The target was a putative 3-methyladenine DNA glycosylase from Verrucomicrobiota.

Target sequence: MSGEILKRNFFKQPVVKVAKGLLGTNICLNLKNGKVIRHTITETEAYDGEKDLACHASKGRTPRTEVMYSDGGLLYIYLCYGMHWMLNVVAEEKGSPSAVLLRGTSEINGPGRLTKKLGIKWHLNNRVANRKNGLWFETGTAIRSEIFSGPRIGVDYAGRYWATKPYRFWFSNPKSGA

Starting minibinder sequence: PLLELIRRELRKFLEMIEEIEKVAREMLEDGEVSSEEVLQFFEAALEELAEQMEHAIARIRLEAEEEQ

The predicted pose of the binder on its target:
Amino acid sequence: MSGEILKRNFFKQPVVKVAKGLLGTNICLNLKNGKVIRHTITETEAYDGEKDLACHASKGRTPRTEVMYSDGGLLYIYLCYGMHWMLNVVAEEKGSPSAVLLRGTSEINGPGRLTKKLGIKWHLNNRVANRKNGLWFETGTAIRSEIFSGPRIGVDYAGRYWATKPYRFWFSNPKSGA
Amino acid sequence: PLLELIRRELRKFLEMIEEIEKVAREMLEDGEVSSEEVLQFFEAALEELAEQMEHAIARIRLEAEEEQ
């Protein structure tokens, strides 16, 4: 049963609220055969704009970060060293370069494994998350387990203050059985 | 440990350089992708590399100081 599509106004909220609000929603993709795959988002990270030394935008507006300065709901996808694609969705309003990283779903743990399994690469960068573009988000089943927060992974270069911010959010997926 | 850290960082950079070339080549072979789109990808990828080089230098300096 599909949920309601999350529209751009959902993403124009403060980035921490977007990151938490995406938990339990579905990332949805069109397959070439016309089928839609849906996975429940279980782990996200918030990157809080130019002040956040872990956020790409801390270096200001550049060709890479230009997409982050758009209105929320735009996809920001980049090739991370280590040969992984990182899928982000821009949050907040135009001029506020915040983004949410998708780190995992019920079936796929890890942001690089997520994009690899789903075939997500550069072709979706700078595109609105909507059905027309083939990647969108839908409301899901209410989360019944505890939601956790803690430090983001892999951001030690940002210094102690930003590296210890509780900007990673997740919940346990009881259905995985693993 | 300092030498192993340097080797690990260099391997990661080589792997990313190879992937950047692969992606750019695939885009150029696709008749639907413009040269401007290829340049945009390339610029974004090089920015990520430059940032990671800065982070790698910081990690290597820290490790060198700890070995003193």

All structures and binding effects described here were predicted by computer, not measured.

The first candidate put aspartate in place of the binder's Glu48, which formed a salt bridge with the target's Arg64 and rested against its Tyr78 and Cys80. It scored below the starting design, which remained the reference, the design to beat. No reliable binding arrangement emerged. Aspartate keeps the charge but is one carbon shorter, so reach probably mattered here.

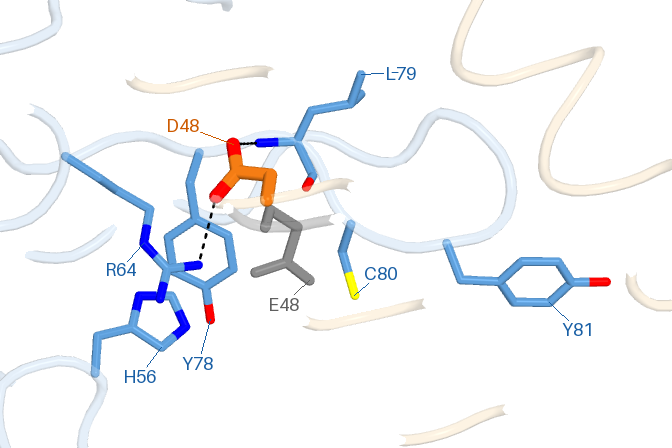
Aspartate (orange) in place of the binder's Glu48 (gray), with target residues in blue, including Arg64, Tyr78 and Cys80. Each close-up shows one of several predicted models, with close polar atoms joined by dashes; some don't hold up in repeat predictions, and the text doesn't count them.

Next came arginine in place of Gln40, which grazed the target's Trp122, and aspartate in place of Glu51, which paired with its Arg64. This candidate was predicted to bind better and became the reference. Arg40 still only brushed the tryptophan, but Asp51 formed salt bridges with both Lys59 and Arg64 of the target. The shorter acid may have fitted better between the two positive charges, although neither mutation was tested alone.

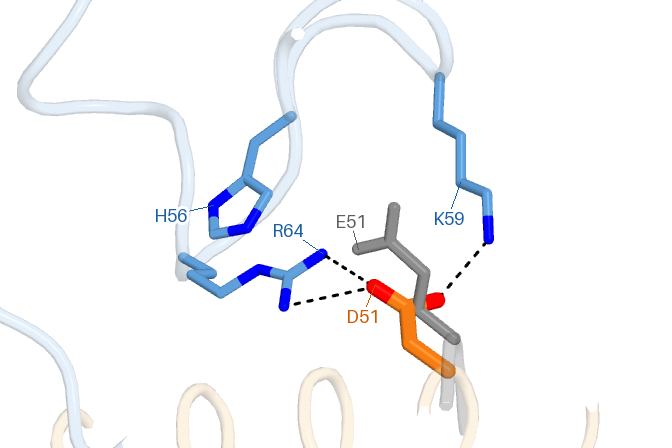
Aspartate in place of Glu51, with the target's His56, Lys59 and Arg64.

The third candidate carried methionine in place of Lys12, glutamine in place of Glu15, valine in place of Ile60 and glutamine in place of Glu63. Lys12 had leaned on the target's Tyr81 and Glu15 had skimmed its Met83, while the other two had no lasting contact. The modelled interaction got stronger, and all four mutations were kept. Met12 stayed against Tyr81, Gln15 settled onto Met83, and the binder's Glu47 gained packing against the target's Thr62. Uncharged side chains plausibly suited the greasy tyrosine and methionine patch, but the credit could not be divided.

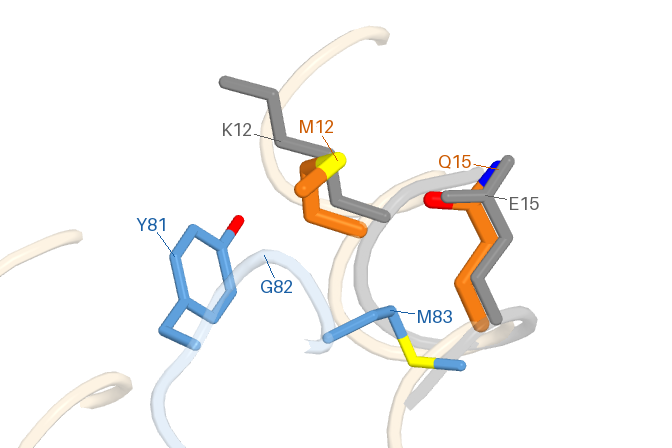
Methionine in place of Lys12 and glutamine in place of Glu15, with the target's Tyr81, Gly82 and Met83.

Tyrosine in place of Met12, which lay against the target's Tyr81, was then paired with glutamate in place of Asp51, which bridged its Lys59 and Arg64. The result was inferior to the reference by the score. Tyr12 still met Tyr81, but Glu51 held only Arg64, and the binder's Glu48 lost a hydrogen bond to the Tyr81 backbone. This again suggested a preference for aspartate at position 51, though the bulky tyrosine could also have contributed.

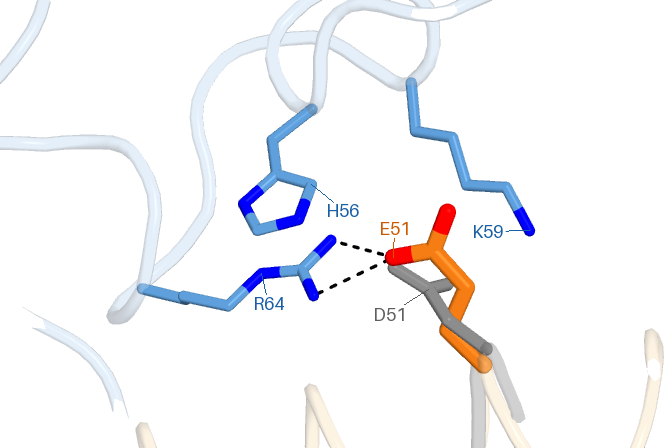
Glutamate in place of Asp51, alongside the target's His56, Lys59 and Arg64.

The fifth candidate had glutamine in place of Ala45, a residue with no consistent target contact. It was expected to be a weaker binder than the reference. Gln45 just reached the target's Leu79, while the binder's Phe13 and Glu48 lost their packing on the target's Tyr81 and Cys80, respectively. The larger side chain may have nudged the helices out of position.

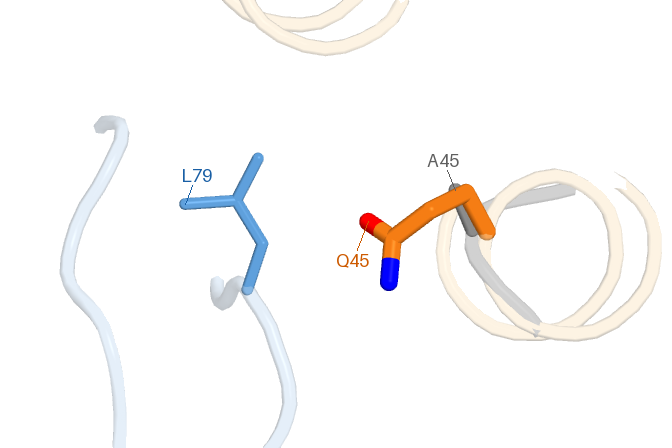
Glutamine in place of Ala45, with the target's Leu79.

Leucine in place of Phe41 changed a residue that nestled against two target tryptophans, Trp85 and Trp122. The modelled interaction got weaker. Leu41 retained only Trp122, suggesting that hydrophobic character was not enough and that the broad aromatic ring helped span both.

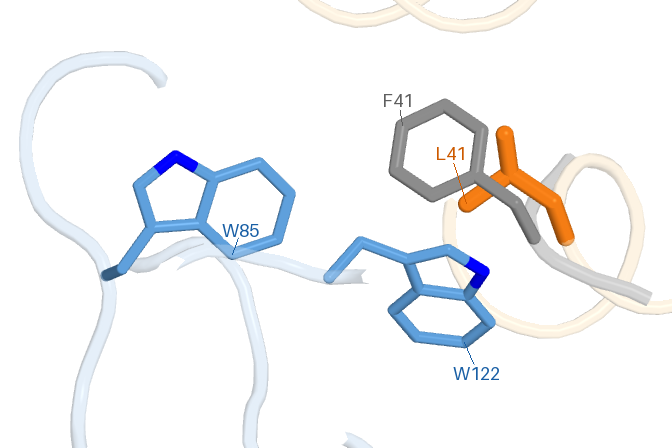
Leucine in place of Phe41, with the target's Trp85 and Trp122.

Another candidate combined lysine in place of Met27, valine in place of Ala44, arginine in place of Glu48 and tyrosine in place of His55. On the target, Met27 had touched Trp122, Ala44 had touched Arg64 and Trp122, and His55 had met Tyr157. Glu48 had engaged the target's Arg64, Tyr78, Cys80 and Tyr81 backbone. This candidate scored far below the reference and could not be placed on the target with confidence. Repulsion between the new Arg48 and the target's Arg64 was a likely cause, though any of the four could have hurt.

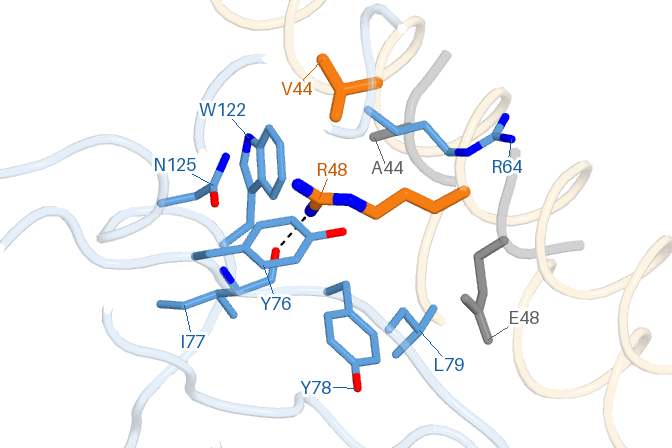
Arginine in place of Glu48 and valine in place of Ala44, with target residues including Arg64, Tyr78 and Trp122.

The eighth candidate introduced lysine in place of Glu9, arginine in place of Glu37, lysine in place of Glu47 and proline in place of Glu54. Glu9 had hydrogen-bonded to the target's Tyr81, and Glu37 had brushed its Trp122 and Arg127. Glu47 had gripped the target's Thr62 and Arg64, and Glu54 had paired with its Lys59. Binding was predicted to be much worse, and no dependable complex emerged. Removing acids opposite positive target residues probably hurt, and proline may also have distorted the second helix.

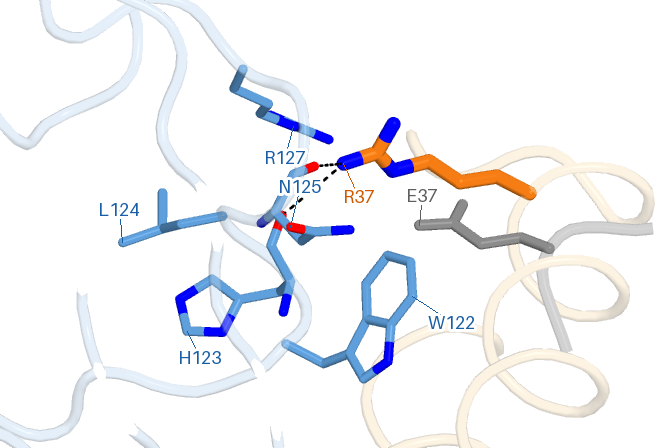
Arginine in place of Glu37, with target residues including Trp122 and Arg127.

Isoleucine in place of Met16, which sat against the target's Tyr81, came with glycine in place of Arg40, which lightly touched its Trp122. The pair scored below the reference. Both positions kept those contacts, but the binder's Phe13 and Glu48 lost their hold on Tyr81. Branched isoleucine might have altered the local packing, or flexible glycine might have loosened its helix.

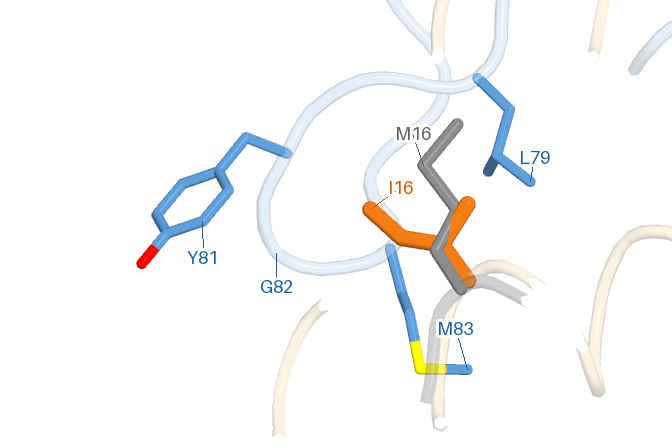
Isoleucine in place of Met16, with the target's Leu79, Tyr81, Gly82 and Met83.

The tenth candidate used serine in place of Glu9, a hydrogen-bond partner of the target's Tyr81, and proline in place of Met27, which rested on its Trp122. It was far inferior by the score. Neither new residue kept a stable contact, and the binder's Phe13 and Glu48 again let go of Tyr81. Proline lacks the backbone hydrogen that helices use for bonding, making it a plausible culprit, but its effect was not separated from the serine's.

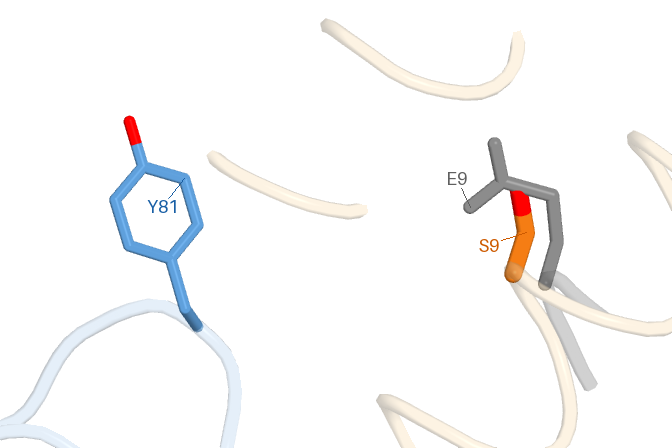
Serine in place of Glu9, with the target's Tyr81.

Arginine in place of Gln15 altered a residue lying against the target's Met83. Predicted binding was about the same, and the reference stood. Arg15 also lay against Met83, presumably using its long carbon stem. The binder's Phe13 lost contact with the target's Tyr81 at no evident cost.

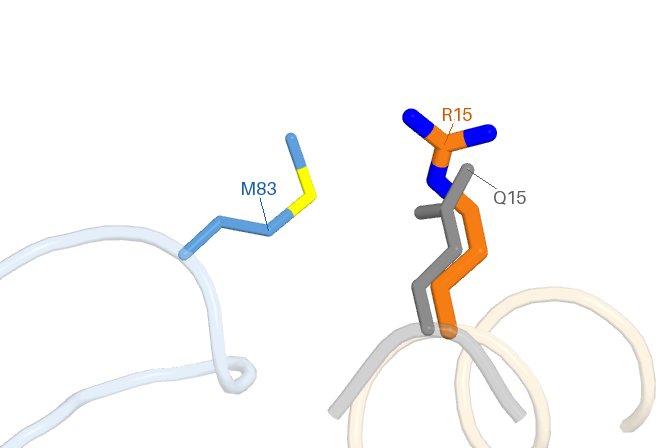
Arginine in place of Gln15, with the target's Met83.

Then came glutamine in place of Glu19, which pressed against the target's Leu79 and Met83, and aspartate in place of Glu37, which skirted its Trp122 and Arg127. The candidate scored roughly level with the reference and was not adopted. Gln19 shifted to the target's Gly82, Asp37 grazed only Trp122, and the binder's Phe13 and Glu48 lost their links to the target's Tyr81. These changes were apparently minor or offset one another.

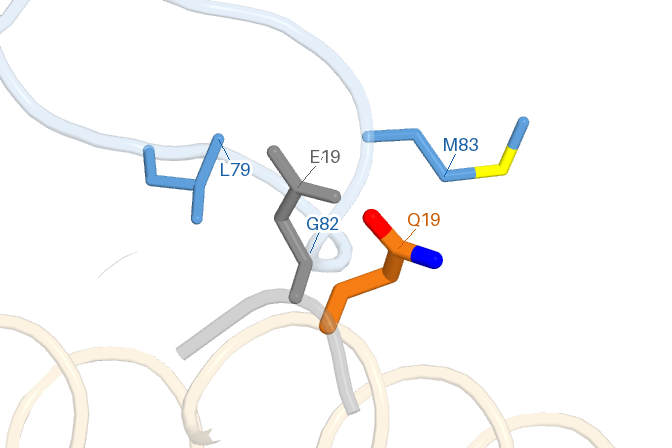
Glutamine in place of Glu19, with the target's Leu79, Gly82 and Met83.

The thirteenth candidate had aspartate in place of Ala44 and leucine in place of Glu47. Ala44 had been tucked against the target's Arg64 and Trp122. Glu47 had hydrogen-bonded to the target's Thr62 and Arg64 backbone, besides forming a salt bridge with that arginine. This was expected to be a much weaker binder, and its position on the target was uncertain. Leucine's side chain could supply none of those polar bonds, and aspartate may have crowded a spot suited to a small residue.

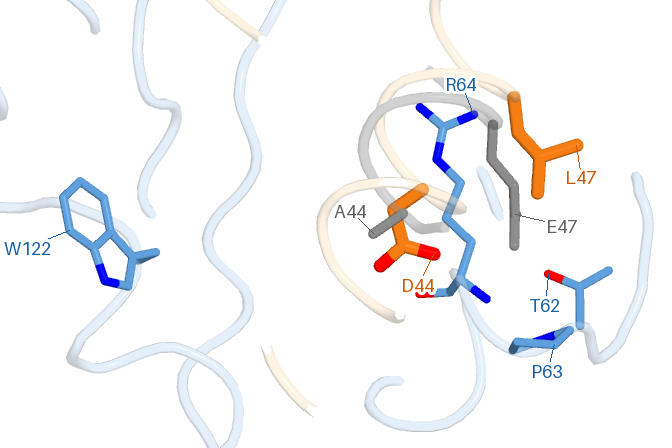
Leucine in place of Glu47 and aspartate in place of Ala44, with the target's Thr62, Pro63, Arg64 and Trp122.

Aspartate in place of Glu54 shortened a salt-bridge partner of the target's Lys59. The modelled interaction was essentially unchanged, so the reference kept its glutamate. Asp54 preserved the bridge, although the binder's Phe13 slipped off the target's Tyr81. The flexible lysine could probably accommodate either length of acid.

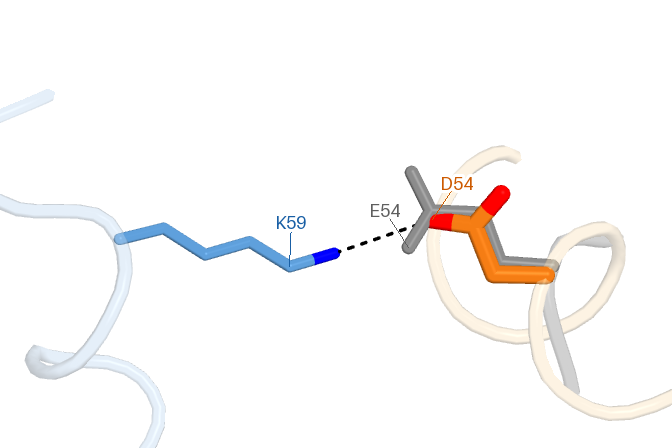
Aspartate in place of Glu54, with the target's Lys59.

Glycine in place of Glu19 removed the side chain that lay against the target's Leu79 and Met83. This candidate was predicted to bind far better and became the reference. Gly19 made only glancing contact with the target's Leu79 and Gly82, while the binder's Gln15 gained a hydrogen bond to the target's Tyr81 backbone. Removing a bulky, charged group from a hydrophobic patch may have let the first helix settle more comfortably. Since the candidate with glutamine here had brought no gain, size seemed to matter more than charge alone.

The improvement came even though the binder's Phe13 lost the target's Tyr81, and Glu48 lost both Cys80 and the Tyr81 backbone. Those losses alone were therefore weak explanations for the earlier setbacks.

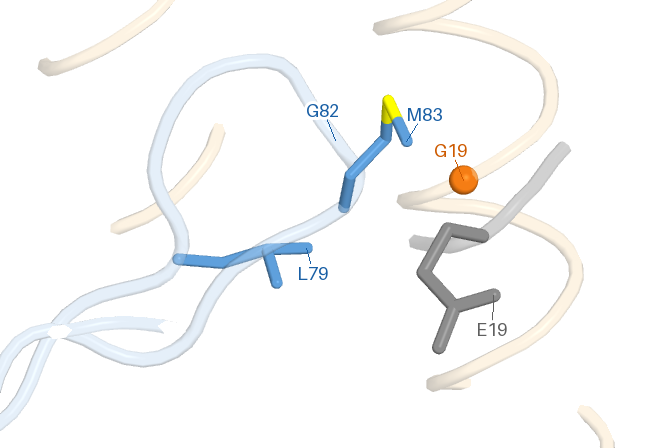
Glycine in place of Glu19, with the target's Leu79, Gly82 and Met83.

The sixteenth candidate brought arginine in place of Gln15, serine in place of Ala44, glycine in place of Glu47 and isoleucine in place of His55. On the target, Gln15 had engaged Tyr81 and Met83, Ala44 had touched Arg64 and Trp122, Glu47 had held Thr62 and Arg64, and His55 had met Tyr157. The combination scored below the reference. Arg15 merely brushed Tyr81, Ser44 kept only Trp122, Gly47 scarcely reached Arg64, and Ile55 stayed on Tyr157. The missing polar bonds at binder positions 15 and 47 offered a likely explanation. Arginine at 15 had been tolerated earlier, but that was before Gln15 gained its hydrogen bond.

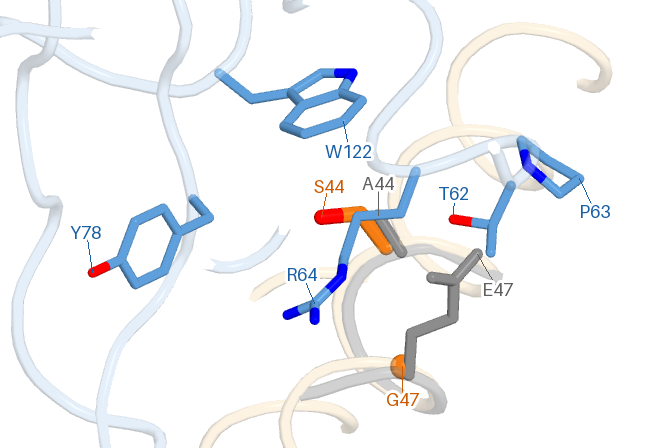
Serine in place of Ala44 and glycine in place of Glu47, with target residues including Thr62, Arg64 and Trp122.

The best design overall was the fifteenth candidate, which differed from the start by Met12, Gln15, Gly19, Arg40, Asp51, Val60 and Gln63. It was predicted to bind far better than the starting design, and its interface was modelled with confidence.

Final minibinder sequence: PLLELIRRELRMFLQMIEGIEKVAREMLEDGEVSSEEVLRFFEAALEELADQMEHAIARVRLQAEEEQ

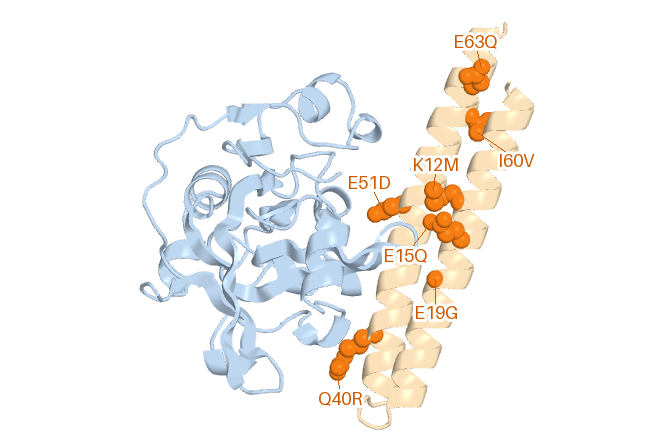
The whole final complex, with the target in pale blue, the binder in pale orange and side chains that differ from the start as orange spheres.

Against this target, the predictions favored a row of acids on the binder's second helix, facing the target's Lys59, Thr62 and Arg64. The best arrangement had glutamate at 47 and 48 and aspartate at 51, while either acid served at 54. On the same helix, aromatic Phe41 covered the target's Leu79, Trp85 and Trp122, small Ala44 fitted against its Arg64 and Trp122, and Gln52 and His55 met its Tyr81 and Tyr157.

On the first helix, the predictions favored uncharged contacts: Met12 and Met16 on the target's Tyr81, Gln15 bonding to that residue's backbone, and Val23 and Met27 on the target's tryptophans. Glycine at 19 gave the only gain traceable to a single mutation. The predictions argued against shortening Glu48, trading Phe41 for leucine or enlarging Ala45 to glutamine. Less certainly, because these mutations came in groups, they also disfavored removing the acid at 47, putting positive charges opposite the target's Arg64 and placing proline in either helix.